The target is the bacterial large ribosomal subunit protein uL22.

Target sequence: MEFTAKQNNIRVSPQKLRLLVDLVRGKNVQKAIDEMHFSTKKLSKTVEKLLKSAVNNASQSRGVNLDNLYVKRAFVGKGPTMKRFMTRARGGASNILKRSSHITVILDEKQ

Starting nanobody, numbered sequentially along the chain: QVQLQESGGGLVQAGGSLRLSCAASGSSIRIEIWGWYRQAPGKLRELVAAIDDDGNPFYADSVKGRFTISRDNAKNTVYLQMNSLKAEDTAVYYCNAVGEYDGDDYSYWGQGTQVTVSS

The two are predicted to dock like this:
Amino acid sequence: MEFTAKQNNIRVSPQKLRLLVDLVRGKNVQKAIDEMHFSTKKLSKTVEKLLKSAVNNASQSRGVNLDNLYVKRAFVGKGPTMKRFMTRARGGASNILKRSSHITVILDEKQ
Amino acid sequence: QVQLQESGGGLVQAGGSLRLSCAASGSSIRIEIWGWYRQAPGKLRELVAAIDDDGNPFYADSVKGRFTISRDNAKNTVYLQMNSLKAEDTAVYYCNAVGEYDGDDYSYWGQGTQVTVSS
């Protein structure tokens, strides 16, 4: 039985988030949460929070052994990209891109 | 534009060690996260290790305790020390660098270096 958590419109680029997502894929979910918890980066806290949400979803089902949950799938999608226009002090102008991401994690019980 | 060059691959006996290096070159480079991936024939590319700009390492379970990732920011270089190598570690190893410049992210990949572990 699979347990899903999603978060959309994370103000982090897909490239940065994908590295952490690639790291947690296949791991025991509690191990993954612990690793993210001890990191001081905001990015790690985002992944930690999502993993905890998926575990909470699993806890609502009868007969699920939470210690056997692992990250079966995890993936990052591109979210909206916003352009910010900024005038530079020496008479130039530039566009600044603010990228966002969607993240999905799917847990399953290891047999 | 950033270019990544891996080195240090080769043939090694099971139980042996190799140290991979990956150096970034190019103007205005600031690497936030380094990653090492590997791809064996017929398999998907998988993350092996990553290290953030504070030096916090992350490892795949299959290599934890055997591999060590480190970085030298002055040289824009990441290292992967691989100890207690097993035949299952045979793969092409790729470095990945993710950084930010002027509000946008850049992700760069090396060409790959072959690691072959014989029994």

All structures and binding outcomes here are computed predictions, not measurements.

## Step 1: I33L and F58G

With I33L and F58G together, predicted affinity falls. In the starting template, the binder's Ile33 in CDR1 packs against the target's Leu19, while Phe58 in CDR2 covers the target's Leu23, Met36 and Ser39. The variant cannot be placed reliably. Both edits alter hydrophobic packing, so neither can be blamed alone, and the starting design remains the template.

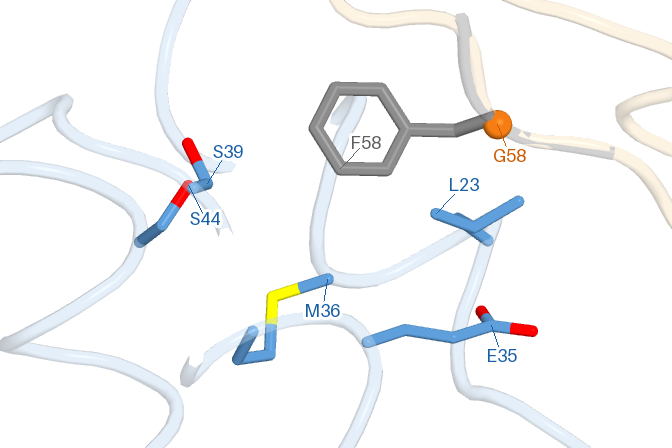
F58G overlaid on the template's pose near the target's Leu23, Met36 and Ser39, with the old side chain gray, the new one orange and target residues blue. Only one of the repeated predictions is pictured each time, with dashes for its possible hydrogen bonds; the text goes by what most predictions agree on, which may be fewer bonds.

## Step 2: F58P

F58P is predicted to bind worse, and no dependable binding pose emerges. Proline removes the aromatic ring that lay against the target's Leu23 and Met36, and it also restricts the CDR2 backbone. Either effect could account for the result.

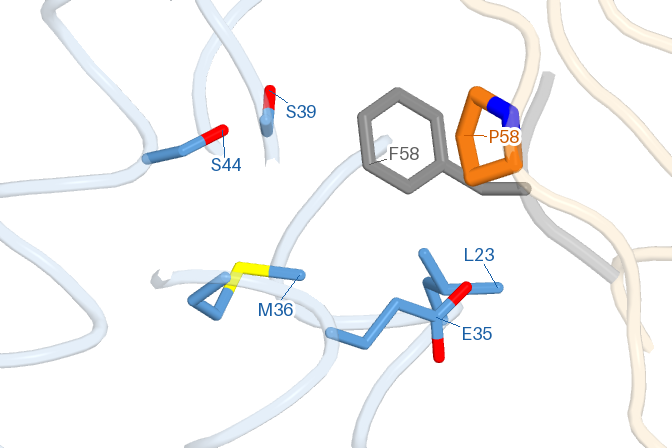
F58P beside the target's Leu23, Met36 and Ser39.

## Step 3: D105I

The CDR3 edit D105I ranks lower. The binder's Asp105 touches the target's Ser13 and Lys16, forming a hydrogen bond with the first and a salt bridge with the second. An isoleucine side chain can supply neither bond. The variant's position is uncertain, but this site probably needs a polar partner more than it needs hydrophobic surface.

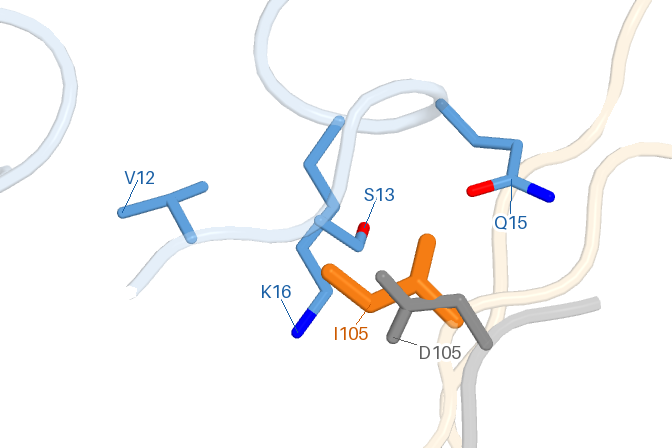
D105I overlaid on the template's pose near the target's Ser13, Gln15 and Lys16.

## Step 4: G35M and D102Q

Combining G35M with D102Q is expected to hurt. The binder's Gly35 in CDR1 only grazes the target's Leu19, and Asp102 in CDR3 forms a salt bridge with the target's Arg88. Methionine adds bulk and glutamine removes a charge. With no reliable pose, the two effects cannot be separated.

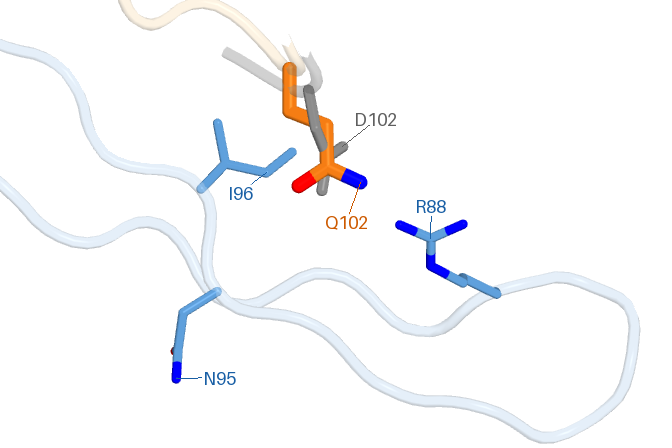
D102Q overlaid on the template's pose near the target's Arg88, Asn95 and Ile96.

## Step 5: G35T

Predicted affinity falls with G35T, and the model cannot settle on a complex. Threonine is much smaller than methionine, yet it does not improve on glycine's faint contact with the target's Leu19. There may be little room for a side chain here, either at the interface or within the nanobody's own fold.

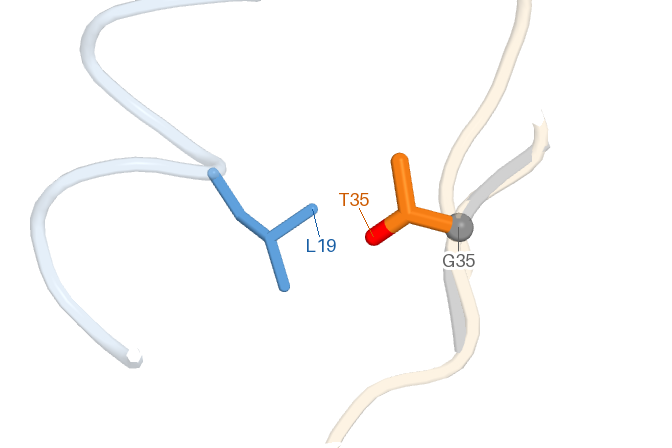
G35T overlaid on the template's pose near the target's Leu19.

## Step 6: F58Y and Y59H

The CDR2 pair F58Y and Y59H ranks lower. The first edit adds a hydroxyl to the ring facing the target's Leu23 and Met36. The second puts a smaller, more polar ring on a residue whose backbone hydrogen-bonds to the target's Lys27. Added polarity may be unwelcome, but no trustworthy pose is available to show where.

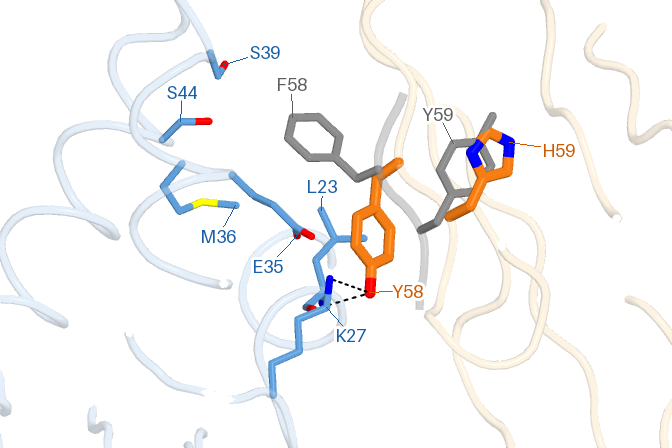
F58Y and Y59H near the target's Leu23, Lys27, Met36 and Ser39.

## Step 7: Y59W

Y59W leaves predicted affinity about the same. Trp59 keeps the hydrogen bond to the target's Lys27, as is reasonable for a bond made by the backbone. The binder's framework residue Asp61 gains a salt bridge with the target's Lys31, but this brings no clear benefit, and the template is unchanged.

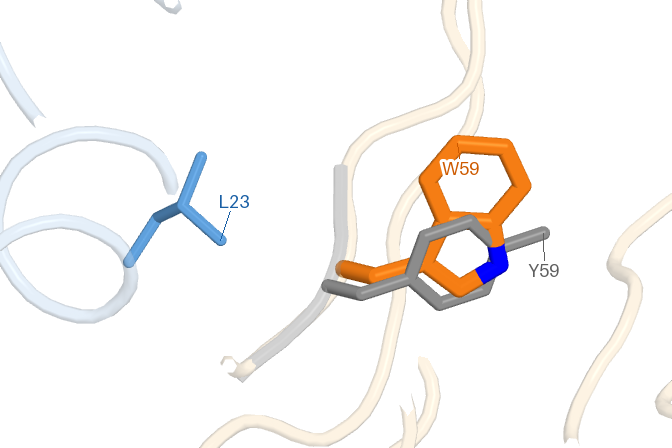
Y59W with the target's Leu23.

## Step 8: F58G and Y59F

With F58G and Y59F, predicted affinity rises. Gly58 retains only a slight contact with the target's Leu23, while Phe59 preserves the backbone bond to Lys27. The binder's Asp61 gains a salt bridge with the target's Lys31, and its Asp54 loses one with Lys41.

These contacts do not readily explain the gain, since the new salt bridge also appeared in step 7. Removing the bulky ring may let CDR2 settle differently, although F58G ranked lower when paired with I33L. Both edits enter the template.

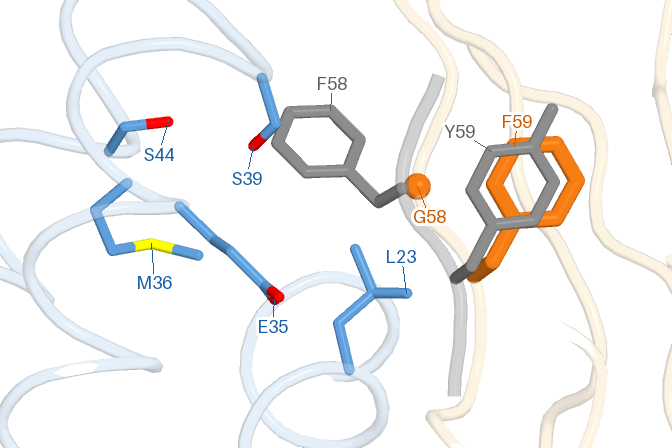
F58G and Y59F near the target's Leu23, Met36 and Ser39.

## Step 9: N56G

N56G is predicted to bind far worse, with no credible pose. The binder's Asn56 in CDR2 only brushes the target's Phe38 and Ser39, so lost contact seems too small an explanation. A further glycine close to Gly58 may make the loop too flexible.

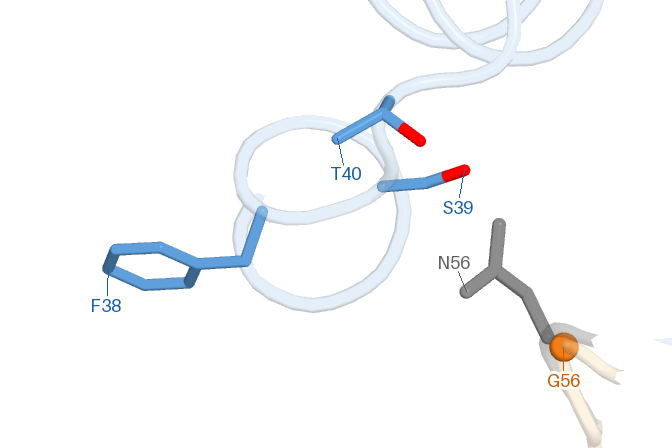
N56G beside the target's Phe38, Ser39 and Thr40.

## Step 10: N56S and G58D

Together, N56S and G58D rank far lower, and the binder's placement becomes uncertain. Serine shortens the side chain near the target's Phe38 and Ser39, while aspartate brings a charge next to its hydrophobic Leu23. Burying that charge could be costly, though the edit at 56 may also contribute.

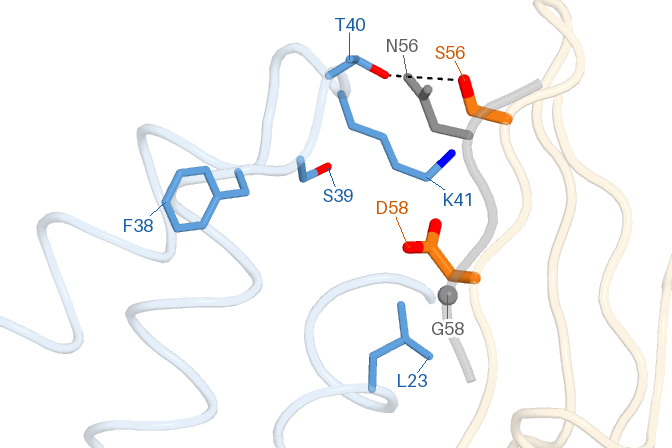
N56S and G58D near the target's Leu23, Phe38 and Ser39.

## Step 11: D104H and S107W

Predicted affinity falls sharply with D104H and S107W in CDR3. The binder's Asp104 rests against the target's Leu97 and forms a salt bridge with Arg99, while Ser107 fits against the target's Gln15. Histidine gives up the negative charge, and tryptophan demands much more space. Either could explain why no convincing complex is found.

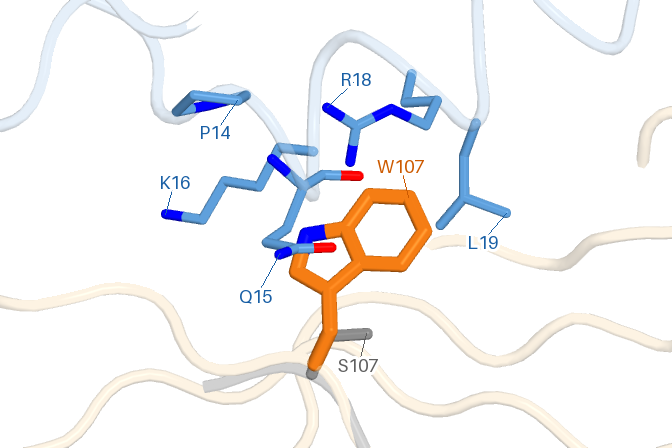
S107W overlaid on the template's pose near the target's Gln15, Lys16, Arg18 and Leu19.

## Step 12: D52S and V98I

The pair D52S and V98I is predicted to bind better. In CDR2, Asp52 had only marginal contact with the target's Ser39 and Thr40, whereas Ser52 packs against the target's Phe38 and hydrogen-bonds to its backbone. A small, neutral hydroxyl plausibly suits a backbone partner better than a carboxylate does. In CDR3, Ile98 meets the same target residues as valine did, Gln15, Lys16 and Leu19, with one more carbon.

The binder's Asn56 now packs against Phe38, and its Asp105 gains contact with Lys16 and a backbone hydrogen bond with Gln15. Its framework Tyr37 loses contact with Leu19. The credit cannot be divided between the edits, and both are carried forward.

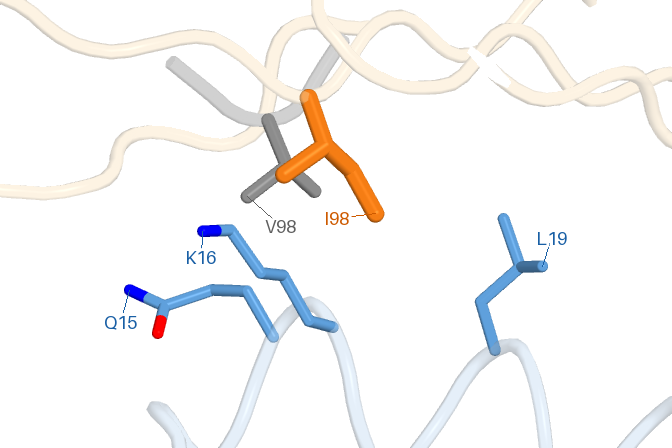
V98I against the target's Gln15, Lys16 and Leu19.

## Step 13: A50I and Y101K

A50I with Y101K is expected to hurt considerably, and the pose is unresolved. The binder's Ala50 in CDR2 already packs against the target's Phe38, so isoleucine may crowd the ring. Tyr101 in CDR3 has no consistent target contact, but lysine there could disturb the loop or add an unfavorable charge near a basic surface.

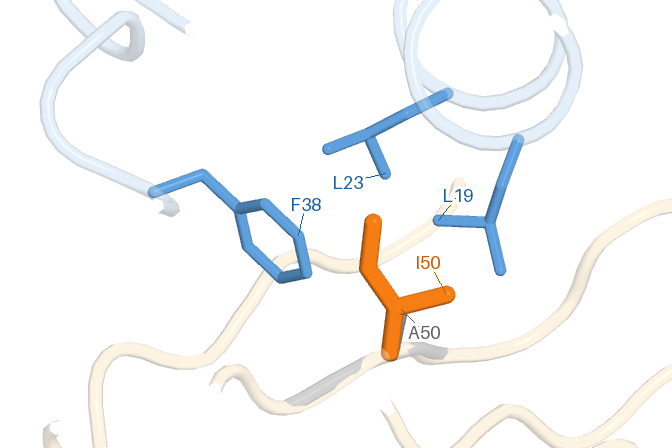
A50I overlaid on the template's pose near the target's Leu19, Leu23 and Phe38.

## Step 14: N56K

N56K ranks level with the template. Asparagine's packing against the target's Phe38 gives way to light lysine contacts with His37, Phe38 and Ser39. Set beside step 9, this suggests that having a side chain at 56 matters more than its exact contacts. The template keeps Asn56.

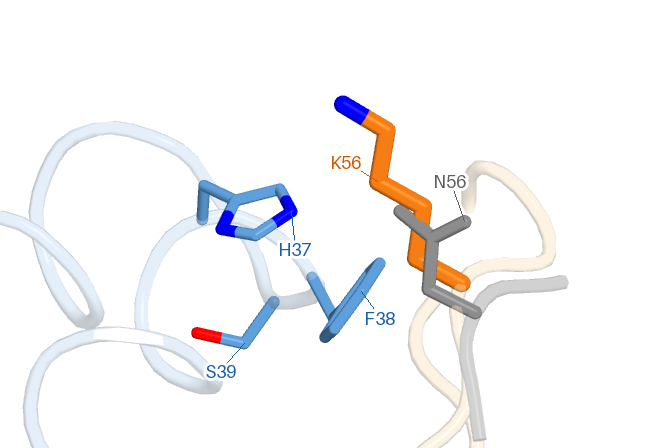
N56K beside the target's His37, Phe38 and Ser39.

## Step 15: E32D

The CDR1 edit E32D ranks higher. Like glutamate, Asp32 packs against the target's Lys16 and forms a salt bridge with it. The new contacts appear in CDR2, where the binder's Asp54 hydrogen-bonds to the target's Thr40, including its backbone. The shorter acid may allow the neighboring loop to sit more closely while preserving the charge pair. E32D joins the template.

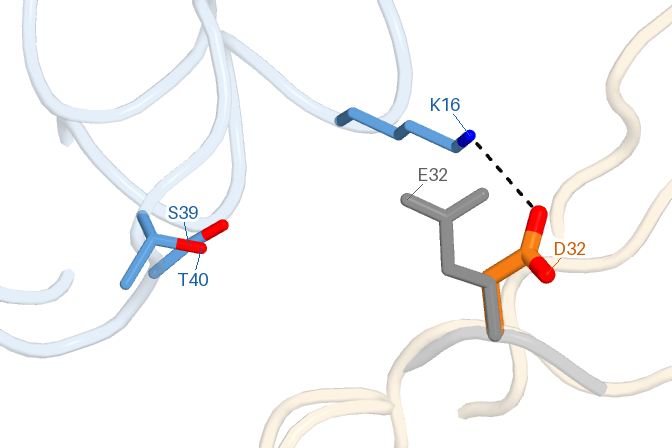
E32D with the target's Lys16, Ser39 and Thr40.

## Step 16: P57A and F59Y

With P57A and F59Y, predicted affinity falls steeply. Contacts at the edited CDR2 positions hardly change: residue 57 still skims the target's Phe38, and residue 59 keeps its backbone bond to Lys27. However, the binder's Asp54 loses its hydrogen bonds to the target's Thr40. Proline may have held the loop in shape, although the restored tyrosine hydroxyl could also be responsible.

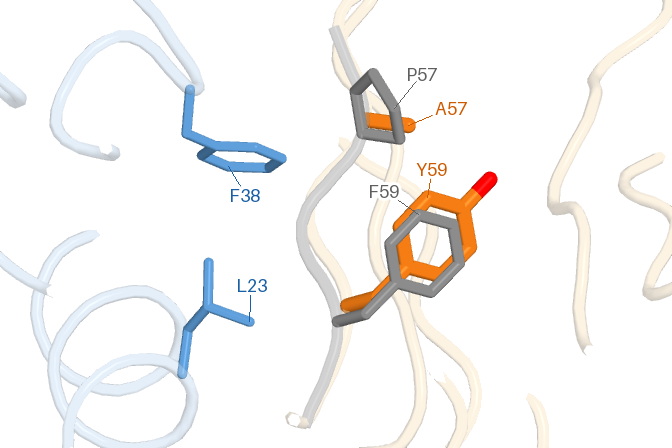
P57A and F59Y near the target's Leu23 and Phe38.

## Step 17: S107E

S107E is predicted to bind much worse. Where Ser107 lay against the target's Gln15, Glu107 packs against Leu97 and Arg99, making a backbone-to-backbone hydrogen bond with the former and a salt bridge with the latter. These contacts come with a shift of the whole binder. Its Tyr37 no longer packs against the target's Asp22, and its Asp54 loses the bonds to Thr40. The local gain apparently does not repay the losses elsewhere.

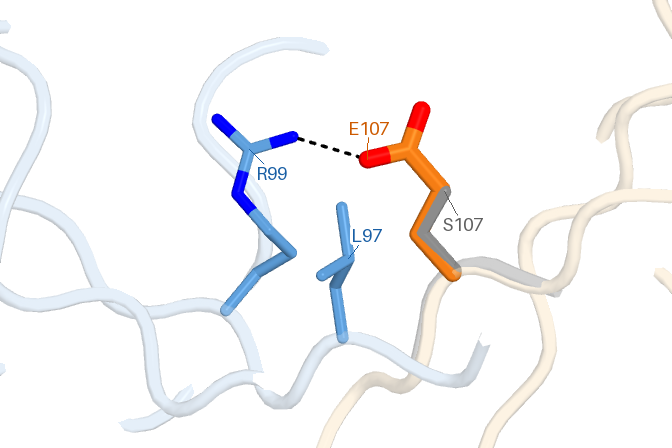
S107E near the target's Leu97 and Arg99, with the previous binder overlaid on the new pose.

## Step 18: D53R and G103F

D53R combined with G103F ranks lower. In CDR2, Asp53 formed a salt bridge with the target's Lys41, whereas the like-charged Arg53 finds no stable partner. In CDR3, Phe103 replaces glycine's slight contact with the target's Leu97 by packing against Asn95 and Ile96.

Elsewhere, the binder loses Asp54's bond to the Thr40 backbone, Asp104's packing against Arg99 and Asp105's salt bridge with Lys16. The new aromatic contact seems insufficient to offset these losses, though neither edit is tested alone.

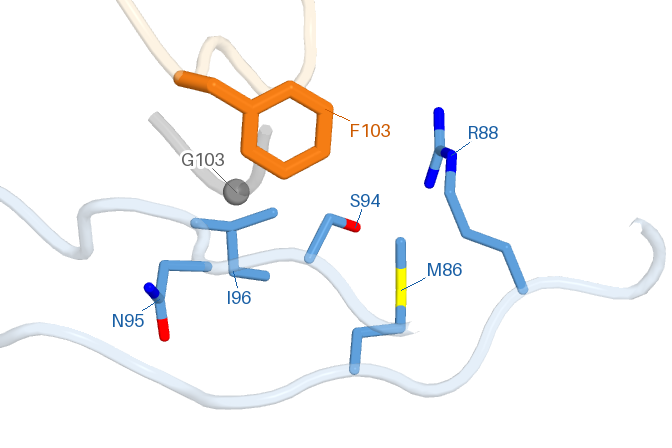
G103F near the target's Arg88, Asn95 and Ile96, with the previous binder overlaid on the new pose.

## What the predictions favor

The best design is the template from step 15, carrying E32D, D52S, F58G, Y59F and V98I. It is predicted to bind far better than the starting nanobody, and its modelled interface is moderately confident.

Final sequence: QVQLQESGGGLVQAGGSLRLSCAASGSSIRIDIWGWYRQAPGKLRELVAAISDDGNPGFADSVKGRFTISRDNAKNTVYLQMNSLKAEDTAVYYCNAIGEYDGDDYSYWGQGTQVTVSS

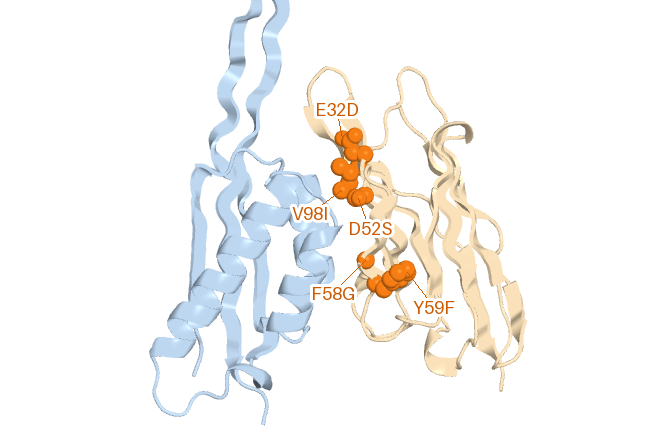
The final complex, with the target pale blue, the binder pale orange and side chains that differ from the start shown as orange spheres.

The predictions favor a hydrophobic center on the target's helical residues Leu19, Leu23 and Phe38, covered by the binder's Ile33, Leu47, Ala50 and Ile98. Beside it, the binder's Tyr37 hydrogen-bonds to the target's Asp22. Small residues seem to suit binder positions 35, 50, 52 and 107, with Ser52 reaching the backbone of Phe38.

Around this center, the target mostly favors acidic partners. The binder's Asp32 and Asp105 pair with Lys16, Asp53 with Lys41 and Asp104 with Arg99, while Asp54 hydrogen-bonds to Thr40. The target's Glu35 takes the opposite charge, from the binder's Lys64. In CDR2, the favored arrangement keeps a side chain at 56, followed by Pro57, Gly58 and Phe59, whose backbone meets the target's Lys27.

The predictions argue against removing the negative charges that face Lys16, Lys41 and Arg99, enlarging the small residues or loosening CDR2, although several of these warnings rest on paired edits. They also disfavor gaining a new contact at the price of shifting the binder away from those it already makes.